The target was a YolD-like family protein from Staphylococcus.

Target sequence: MPEQHEILNQYIKDQDKIDMPLLSDEQLQEINEKVSHKIRHHVIADVSYWKNGYILSIQCYINKVDEFGGTMLITNENGKDSLKIPLSNIISVE

Starting antibody Fv, with heavy chain (HC) and light chain (LC) each numbered sequentially: VH: EVQLVESGGGLVQPGGSLRLSCAASGFTDIIGTMHWVRQAPGKGLEWVGWIDTGDGSTDYADSVKGRFTISADTSKNTAYLQMNSLRAEDTAVYYCARLILLRGYWGQGTLVTVSS VL: DIQMTQSPSSLSASVGDRVTITCRASQDINDILAWYQQKPGKAPKLLIYSASILHSGVPSRFSGSGSGTDFTLTISSLQPEDFATYYCQQLFNKHWTFGQGTKVEIK

Co-folded model of the target and the binder:
């Protein structure tokens, strides 16, 4: 019963997967500017990113960008509950 | 339109000096890392160095360390490559480049020829 | 420094052929790899970033795959405008390194 339900749910989720959206040069520049602003002013951000076929959204603080590691570090207000988001997967920052 | 434009290339004798400029337009700023990459005639791409325009830190390829200096003027959205003690093997097209979210953006390059 | 070994150095193929170019890193670079196309007298142009993500405006006949140390660029149906030299680049650390390039000639 539980195993069959989990298998069906996984099948449904796989049907809804999408590829990473294509972003224009203008969209990429806008994201870059907003990331810099959020870091400099330490203000809350709404970050949308692609992961494993889905678009996820999180309200967070942006702590730093590691251009050479290819990640953006996000946290809660106190610098805790950190997560690294691949730069290549960022869709929007508001 | 985002654009990087190199300038300042030309013919120079061995032992001479030359300063290249990389002007950025369509970018709000050049905050972050700016790279210089060169390509000798008929050869592959060789990284020269970078500057972090936020804190001014730099690093260089061993082949140019001590002879080349990278700087930036963020008020002019321009990075610079000062080349001293030039050698024939420095002959190349010099590109500036930057990343925006891991996407590489390159200028069209400027030719430097070091010849007696 | 991370060495990038690209193969082959050159190839000739006909329009419509499937072309495969490989790139091997001397250490694990995750997927922090880009592919560029360069035509004579022009700057390198980005095709693929993060090993497999197609850059905006690049034809869908281009694709990339791999992670870790072994990476592949594929052109599924070669077109006359694909005559160029192709480079892989690692961006995993601050010292960018490039493959030596693959020159693709159209018969």
């Amino acid at each position: 019963m539980p195993e069959q339900h989990e298998i069906l749910n996984q099948y449904i989720k796989d049907q809804d997967k999408i590829d990473m959206p294509l972003l224009s040069d203008e969209q990429l520049q806008e994201i870059n500017e907003k990331v810099s602003h959020k870091i400099r002013h330490h203000v809350i951000a709404d970050v949308s990113y692609w992961k494993n076929g889905y678009i996820l959204s999180i309200q967070c603080y942006i702590n730093k960008v590691d251009e050479f590691g290819g990640t953006m570090l996000i946290t809660n207000e106190n610098g805790k509950d950190s997560l690294k988001i691949p730069l290549s997967n960022i869709i929007s920052v508001e | 339109e985002v654009q990087l434009v190199e300038s300042g290339g030309g013919l120079v004798q061995p032992g001479g000096s030359l300063r290249l400029s990389c002007a950025a337009s369509g970018f709000t700023d050049i905050i972050g890392t700016m790279h210089w990459v060169r390509q000798a005639p008929g050869k592959g791409l060789e990284w020269v160095g970078w500057i972090d325009t936020g804190d001014g830190s730099t690093d260089y390829a061993d082949s140019v360390k001590g002879r080349f200096t990278i700087s930036a003027d963020t008020s002019k959205n321009t990075a610079y490559l000062q080349m001293n003690s030039l050698r024939a093997e420095d002959t190349a097209v010099y590109y500036c480049a930057r990343l925006i979210l891991l996407r590489g953006y390159w200028g069209q390059g400027t030719l430097v020829t070091v010849s007696s | 420094d991370i060495q990038m070994t690209q193969s082959p150095s050159s190839l000739s193929a006909s329009v419509g052929d499937r072309v495969t170019i490989t790139c091997r890193a001397s250490q694990d670079i995750n997927d922090i790899l880009a592919w560029y196309q360069q035509k004579p007298g022009k700057a390198p142009k980005l095709l693929i970033y993060s090993a497999s993500i197609l850059h905006s405006g690049v034809p869908s006949r281009f694709s990339g795959s791999g992670s870790g140390t072994d990476f592949t660029l594929t052109i599924s149906s070669l077109q006359p405008e694909d005559f160029a030299t192709y480079y892989c680049q690692q961006l995993f650390n601050k010292h960018w390194t490039f493959g030596q390039g693959t020159k693709v000639e159209i018969k």

All structures and binding effects described here, however plausible, were computed rather than measured.

## Candidate 1: LC 49 and 50

The first candidate carried LC Tyr49→Gly + LC Ser50→Pro. Both original residues met target Ser88, the tyrosine by packing and the serine by a hydrogen bond. The predicted consequence was weaker binding, and no reliable pose emerged. Glycine lacks the ring, while proline lacks the hydroxyl and constrains the backbone, so either could have undermined this contact.

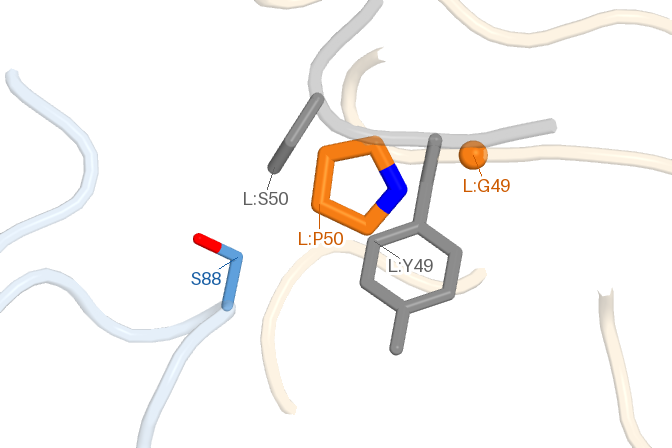
LC Tyr49→Gly + LC Ser50→Pro beside target Ser88, with old side chains in gray, new ones in orange and target residues in blue. In every panel, a dashed line is a polar contact in that particular model; the description keeps to bonds found in a majority of the models.

## Candidate 2: HC 101 and 102

HC Leu101→Gln + HC Leu102→Trp altered CDR-H3, where Leu101 had packed against target Leu28, Ile31 and Leu87, and Leu102 against target Gly70 and Leu87. Once the pair was introduced, the predicted interaction weakened. The complex could not be modelled with confidence. A polar amide probably suited this hydrophobic patch poorly, and tryptophan may have been too bulky.

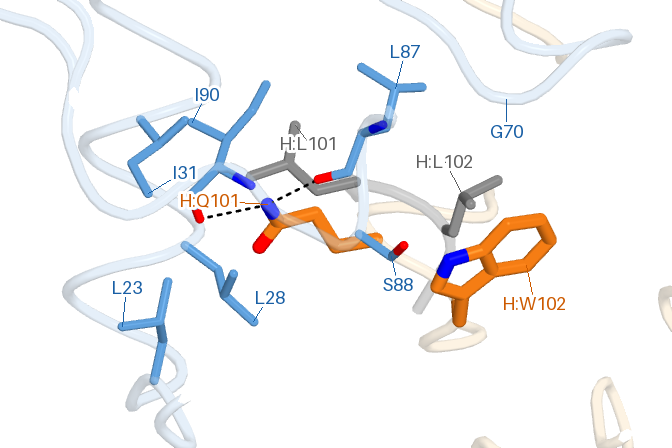
HC Leu101→Gln + HC Leu102→Trp with target Leu23, Leu28, Ile31, Gly70, Leu87, Ser88 and Ile90.

## Candidate 3: HC 27 and 33

HC Phe27→Gln + HC Thr33→Ile changed CDR-H1. Phe27 had grazed target Gln29, while Thr33 had hydrogen-bonded to target Glu67 and packed on target Phe68. Swapped into the parent sequence, the pair impaired predicted binding and left the pose uncertain. Isoleucine cannot donate a side-chain hydrogen bond to the carboxylate, although losing Phe27 may also have disturbed the loop.

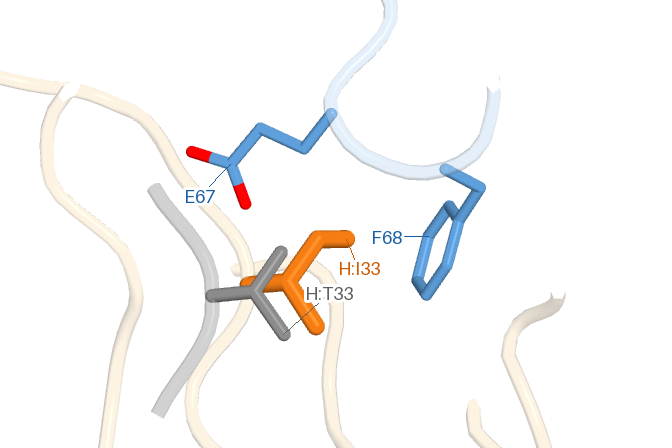
HC Thr33→Ile with target Glu67 and Phe68.

## Candidate 4: CDR-H3 and LC 32

This candidate combined HC Arg98→Asn + HC Ile100→Phe + HC Leu101→Ala + LC Ile32→Val. Ile100 had packed on target Leu28 and Asn32, and Leu101 on the hydrophobic patch. Arg98 had lightly touched target Asn32, and LC Ile32 target Phe68 and Gly69. In this variant the modelled interaction was weakened, with no dependable pose. Reshaping the CDR-H3 packing was a plausible cause, but no single substitution could be blamed.

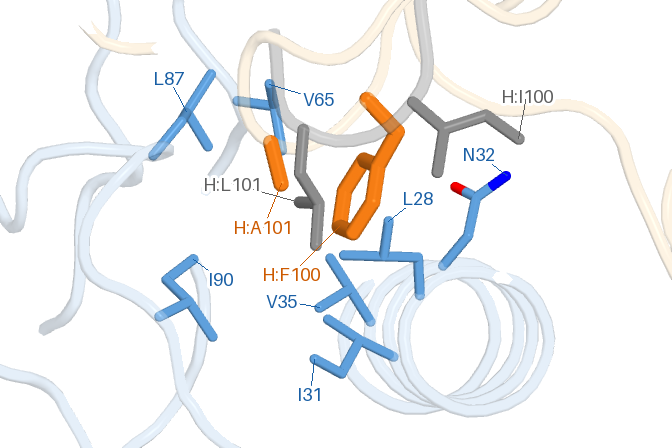
HC Ile100→Phe + HC Leu101→Ala with target Leu28, Ile31, Asn32, Val35, Val65, Leu87 and Ile90.

## Candidate 5: LC 92 and 94

LC Phe92→Arg + LC Lys94→Ser replaced CDR-L3 residues beside target Phe68, which Phe92 had brushed and Lys94 had packed against. The variant seemed, by prediction, to bind less strongly than the parent sequence. Its placement was unresolved. Serine may have been too short to replace the lysine's aliphatic stem against the ring.

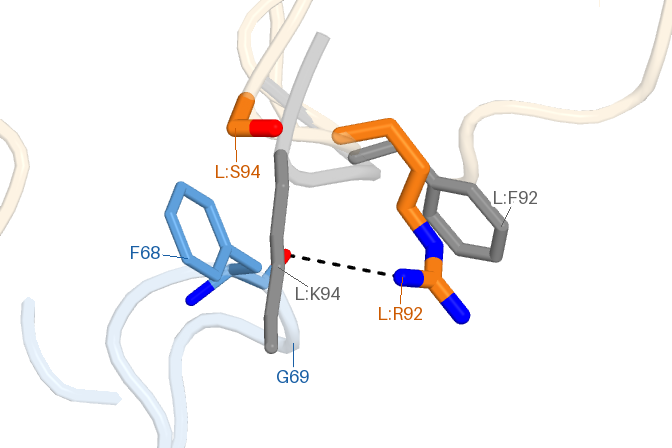
LC Phe92→Arg + LC Lys94→Ser with target Phe68 and Gly69.

## Candidate 6: HC 105 and LC 93

The substitutions were HC Tyr105→Thr + LC Asn93→Glu. Tyr105 had both packed on and hydrogen-bonded to target Asp25, whereas Asn93 had only skimmed target Phe68. Predicted affinity decreased relative to the parent sequence, and no trustworthy pose was obtained. Threonine retains a hydroxyl but probably could not reach as far, and the added negative charge may also have mattered.

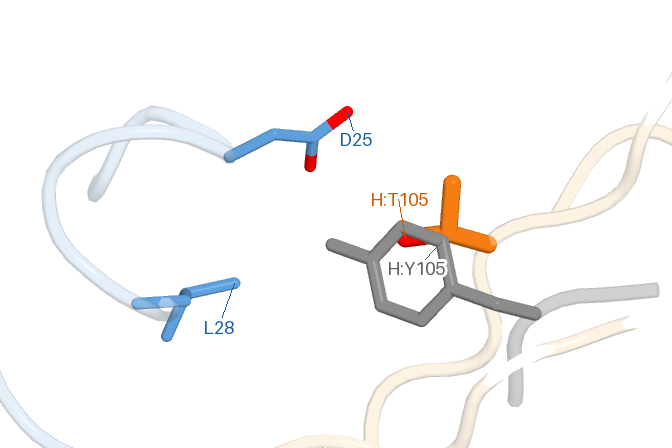
HC Tyr105→Thr with target Asp25 and Leu28.

## Candidate 7: LC 92

LC Phe92→Glu alone replaced a ring at the edge of target Phe68. The predicted consequence was essentially unchanged binding. Glutamate touched Phe68 just as lightly, suggesting that the ring had contributed little. Elsewhere, HC Asp29 formed a salt bridge with target Arg40, and HC Ile31 packed on target Ser36. The starting design remained the parent sequence.

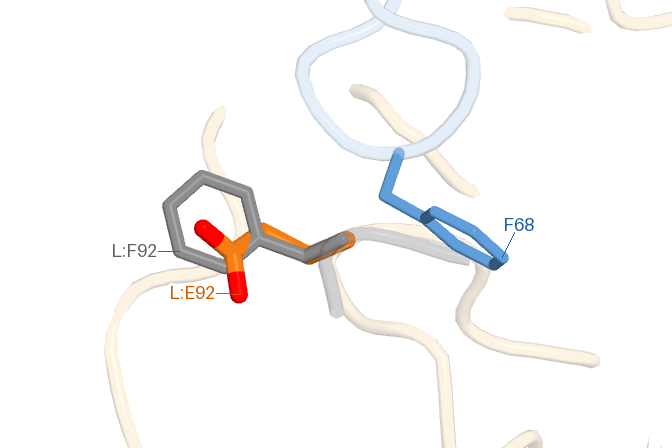
LC Phe92→Glu with target Phe68.

## Candidate 8: CDR-H1, LC 32 and LC 92

This candidate carried HC Ile31→Phe + HC Thr33→Ser + LC Ile32→Leu + LC Phe92→Arg. HC Ile31 had made no steady contact, Thr33 had engaged target Glu67 and Phe68, and both LC residues had grazed Phe68, with Ile32 also brushing target Gly69. Once these were introduced, the predicted interaction strengthened, and the candidate became the parent sequence.

Ser33 kept the Glu67 hydrogen bond but not the Phe68 packing. HC Trp50 now packed on that ring, while HC His35 ceased to. LC Leu32 packed on Gly69, HC Phe31 lightly touched target Asn32 and Arg40, and LC Arg92 barely met Phe68. HC Leu101 lost its packing on target Leu28 and Leu87. A better fit around the Glu67–Gly69 loop may have outweighed that loss, though no substitution could be credited individually.

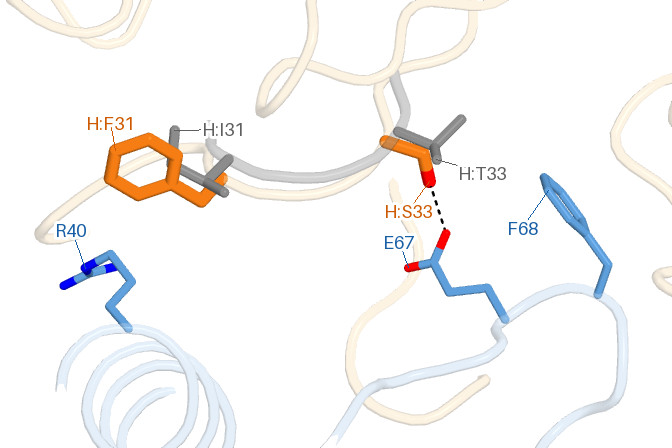
HC Ile31→Phe + HC Thr33→Ser with target Arg40, Glu67 and Phe68.

## Candidate 9: HC 102

HC Leu102→Arg replaced the leucine lying against target Gly70 and Leu87. Swapped into the parent sequence, it severely impaired predicted binding. No convincing pose remained. Arginine probably brought too much length and charge into a snug nonpolar site.

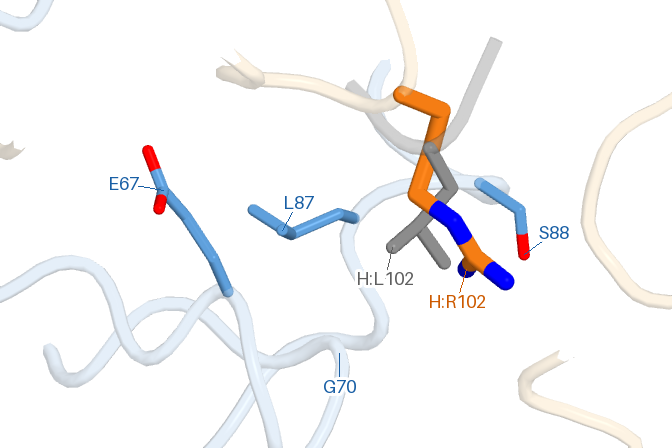
HC Leu102→Arg with target Glu67, Gly70, Leu87 and Ser88.

## Candidate 10: LC 53 and 91

LC Ile53→Leu + LC Leu91→Val altered peripheral residues. Ile53 had lightly touched target Ser88 and Asn89, and Leu91 target Glu67 and Phe68. In this variant the modelled interaction was greatly strengthened, and both substitutions were carried forward.

Leu53 made the same faint contacts and Val91 only grazed Phe68, so their own contacts did not explain the gain. HC Leu101, however, recovered its packing on target Leu28 and Leu87. One or both changes may have let CDR-H3 seat more closely.

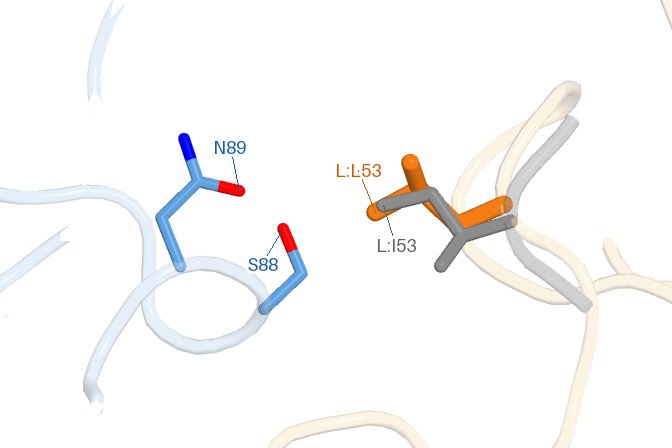
LC Ile53→Leu with target Ser88 and Asn89.

## Candidate 11: LC 32 and 54

In LC Leu32→Phe + LC Leu54→Arg, the first leucine had packed on target Gly69 and the second had brushed target Leu22. The variant appeared to bind far less strongly than the parent sequence in the predictions. Phe32 packed on both target Gly69 and Gly70, and Arg54 still brushed Leu22. These contacts did not account for the decline, although crowding by the ring or a charge beside Leu22 were possible causes.

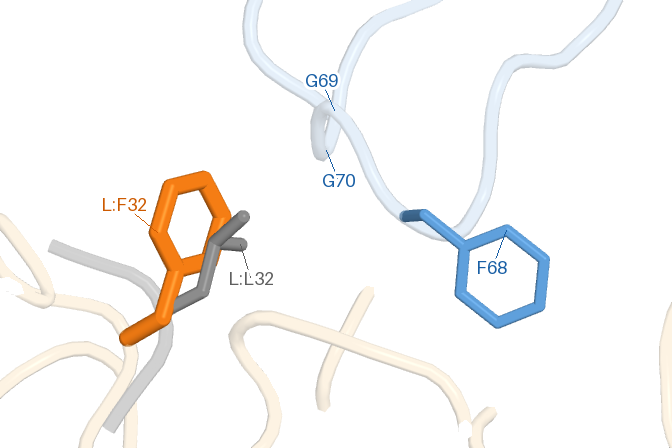
LC Leu32→Phe with target Phe68, Gly69 and Gly70.

## Candidate 12: LC 94

LC Lys94→Arg exchanged the basic residue packed on target Phe68. Predicted affinity roughly matched that of the parent sequence, which was retained. Arginine packed on the same ring, suggesting that either long, positively charged side chain could serve.

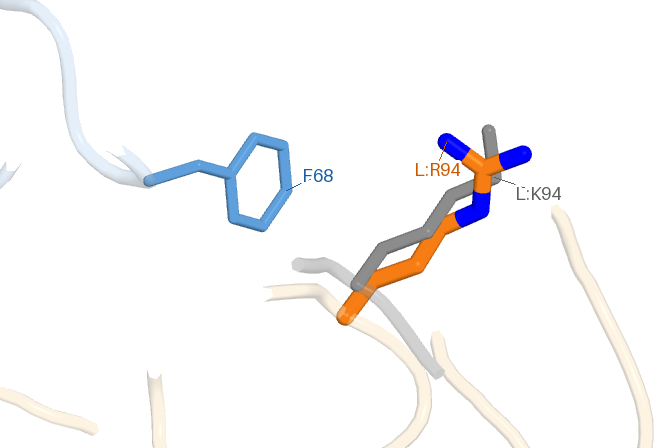
LC Lys94→Arg with target Phe68.

## Candidate 13: HC 103

HC Arg103→Met removed a residue that had packed on target Leu28 and hydrogen-bonded to the backbone of target Ser88. The predicted consequence was much weaker binding, without a credible pose. Methionine offers a long nonpolar chain but no hydrogen-bond donor, so the guanidinium group had probably helped anchor the loop.

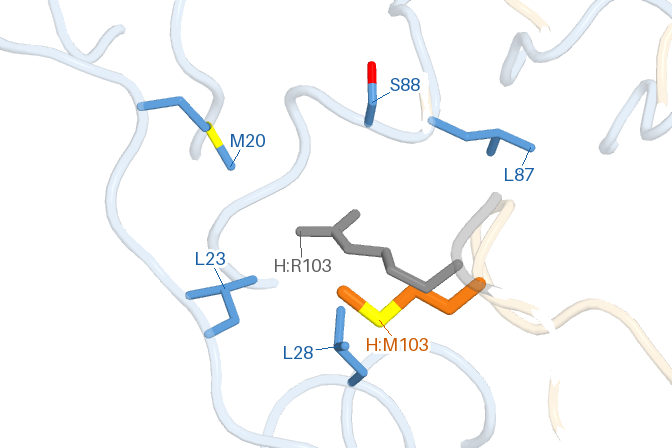
HC Arg103→Met with target Met20, Leu23, Leu28, Leu87 and Ser88.

## Candidate 14: HC 101

HC Leu101→Ala shortened the side chain packed against target Leu28, Ile31 and Leu87. Once it was introduced, the predicted interaction weakened sharply. Alanine only grazed target Leu28, Leu87 and Ser88, and HC Ile100 lost its packing on target Asn32. A new backbone hydrogen bond from HC Gly26 to target Gln29 did not compensate. The leucine had most likely been needed to fill this hydrophobic site.

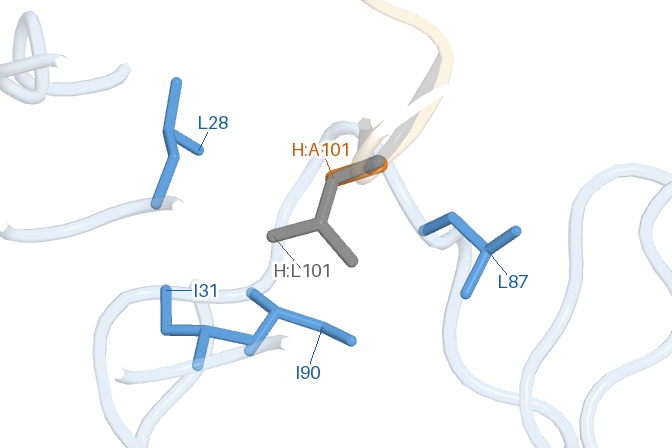
HC Leu101→Ala with target Leu28, Ile31, Leu87 and Ile90.

## Candidate 15: LC 49

LC Tyr49→Arg replaced the framework ring packed on target Ser88. Swapped into the parent sequence, it greatly impaired predicted binding, and the pose became uncertain. Together with the earlier glycine variant, this suggested a need for the flat aromatic surface, which a flexible charged chain could not supply.

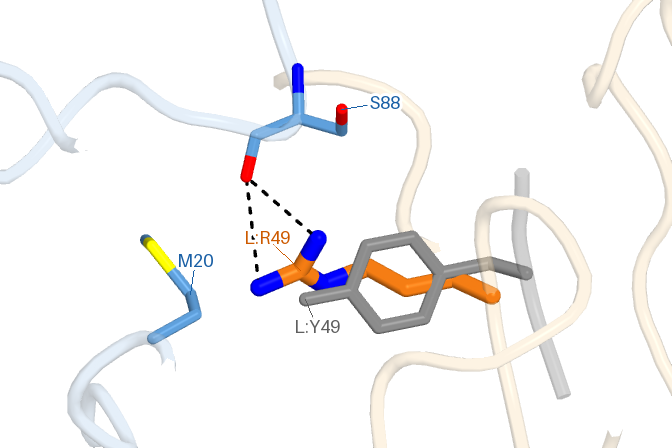
LC Tyr49→Arg with target Met20 and Ser88.

## Candidate 16: HC 53

HC Thr53→Leu changed a CDR-H2 residue with no steady target contact. In this variant the modelled interaction was strengthened, and it became the parent sequence.

Leucine made no steady contact either, but CDR-H1 engaged the target differently. HC Thr28 moved its packing from target Glu33 to Ser36, HC Ile30 packed on target Arg40, and HC Phe31 on target Val35. The leucine probably acted indirectly, by supporting the neighbouring loop against the target helix.

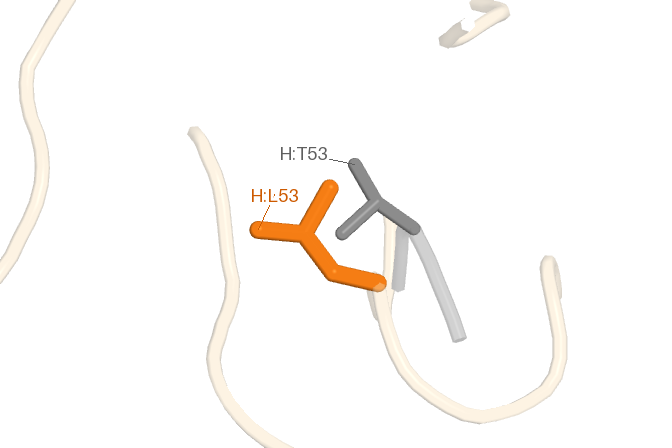
HC Thr53→Leu, with no target residue close enough to be drawn.

## Candidate 17: CDR-H3 and LC 94

This candidate combined HC Leu102→Val + HC Arg103→Gly + HC Tyr105→Phe + LC Lys94→Gln. Leu102 had packed on target Gly70, Leu87 and Ser88, and Arg103 had engaged target Leu28 and the Ser88 backbone. Tyr105 had bonded to target Asp25, and Lys94 had rested on target Phe68. The variant seemed, by prediction, to bind far less strongly than the parent sequence, and could not be placed reliably. Losing Arg103 may have sufficed, given the methionine result, but the tyrosine hydroxyl and some packing surface were removed too.

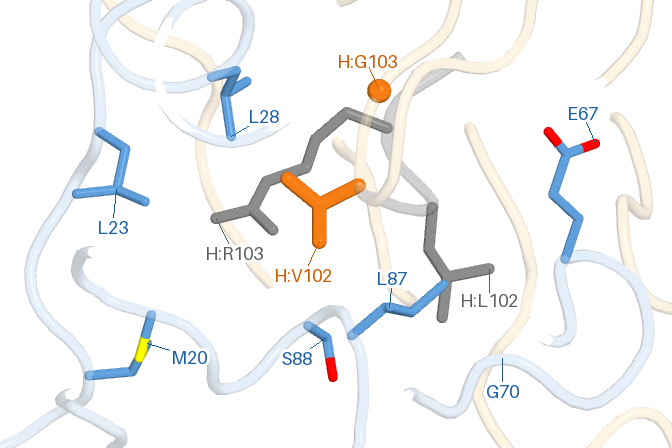
HC Leu102→Val + HC Arg103→Gly with target Met20, Leu23, Leu28, Glu67, Gly70, Leu87 and Ser88.

## Candidate 18: HC 29 and 33

HC Asp29→Ser + HC Ser33→Asn replaced the partners of a salt bridge to target Arg40 and a hydrogen bond to target Glu67, respectively. Predicted affinity decreased relative to the parent sequence. Asn33 kept the hydrogen bond, but Ser29 made no steady contact. HC Thr28 and Ile30 lost their packing on target Ser36, and Ile30 also left target Ile39, while HC Phe27 gained packing on target Gln29. Loss of the salt bridge probably loosened CDR-H1, though an effect of the larger asparagine could not be excluded.

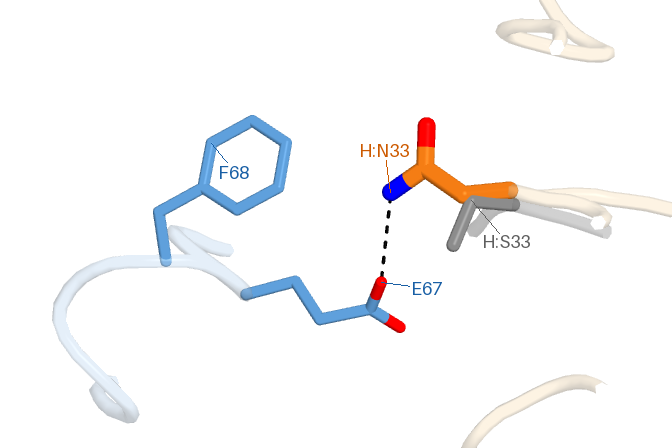
HC Ser33→Asn with target Glu67 and Phe68.

## What the predictions favored

Candidate 16 was the best overall, with a confidently modelled interface and far stronger predicted binding than the starting design. It carried HC Ile31→Phe + HC Thr33→Ser + HC Thr53→Leu + LC Ile32→Leu + LC Ile53→Leu + LC Leu91→Val + LC Phe92→Arg.

Final sequence: VH: EVQLVESGGGLVQPGGSLRLSCAASGFTDIFGSMHWVRQAPGKGLEWVGWIDLGDGSTDYADSVKGRFTISADTSKNTAYLQMNSLRAEDTAVYYCARLILLRGYWGQGTLVTVSS VL: DIQMTQSPSSLSASVGDRVTITCRASQDINDLLAWYQQKPGKAPKLLIYSASLLHSGVPSRFSGSGSGTDFTLTISSLQPEDFATYYCQQVRNKHWTFGQGTKVEIK

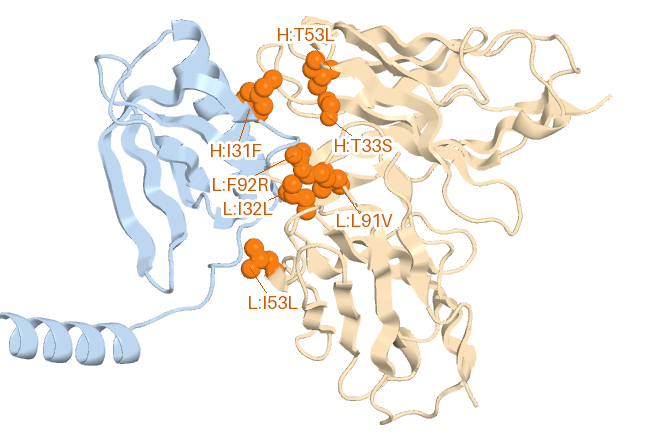
The final complex, with the target in pale blue, the binder in pale orange and side chains differing from the start as orange spheres.

The predictions favored an intact CDR-H3, with aliphatic residues at HC 100 to 102 covering target Leu28, Ile31, Gly70 and Leu87. Arginine at HC 103 and tyrosine at LC 49 were preferred beside target Ser88. Single substitutions supported HC Leu101, Leu102 and Arg103 and LC Tyr49 most directly, while the case for HC Tyr105 at target Asp25 rested on combined changes.

Around this core, the favored design placed a small hydrogen-bond donor at HC 33 for target Glu67 and leucine at LC 32 against target Gly69. Target Phe68 was met by HC Trp50 and a long basic residue at LC 94, and its backbone hydrogen-bonded to LC Arg92, although that position appeared tolerant. Along the target helix from Asn32 to Arg40, hydrophobic HC Ile30 and Phe31 supplied packing, and acidic HC Asp29 paired with Arg40.

The predictions disfavored shrinking HC Leu101, placing charge at HC 102 or LC 49, and removing polar anchors. Gains came instead from mostly nonpolar substitutions at or behind the rim of the interface, which left the core residues in place.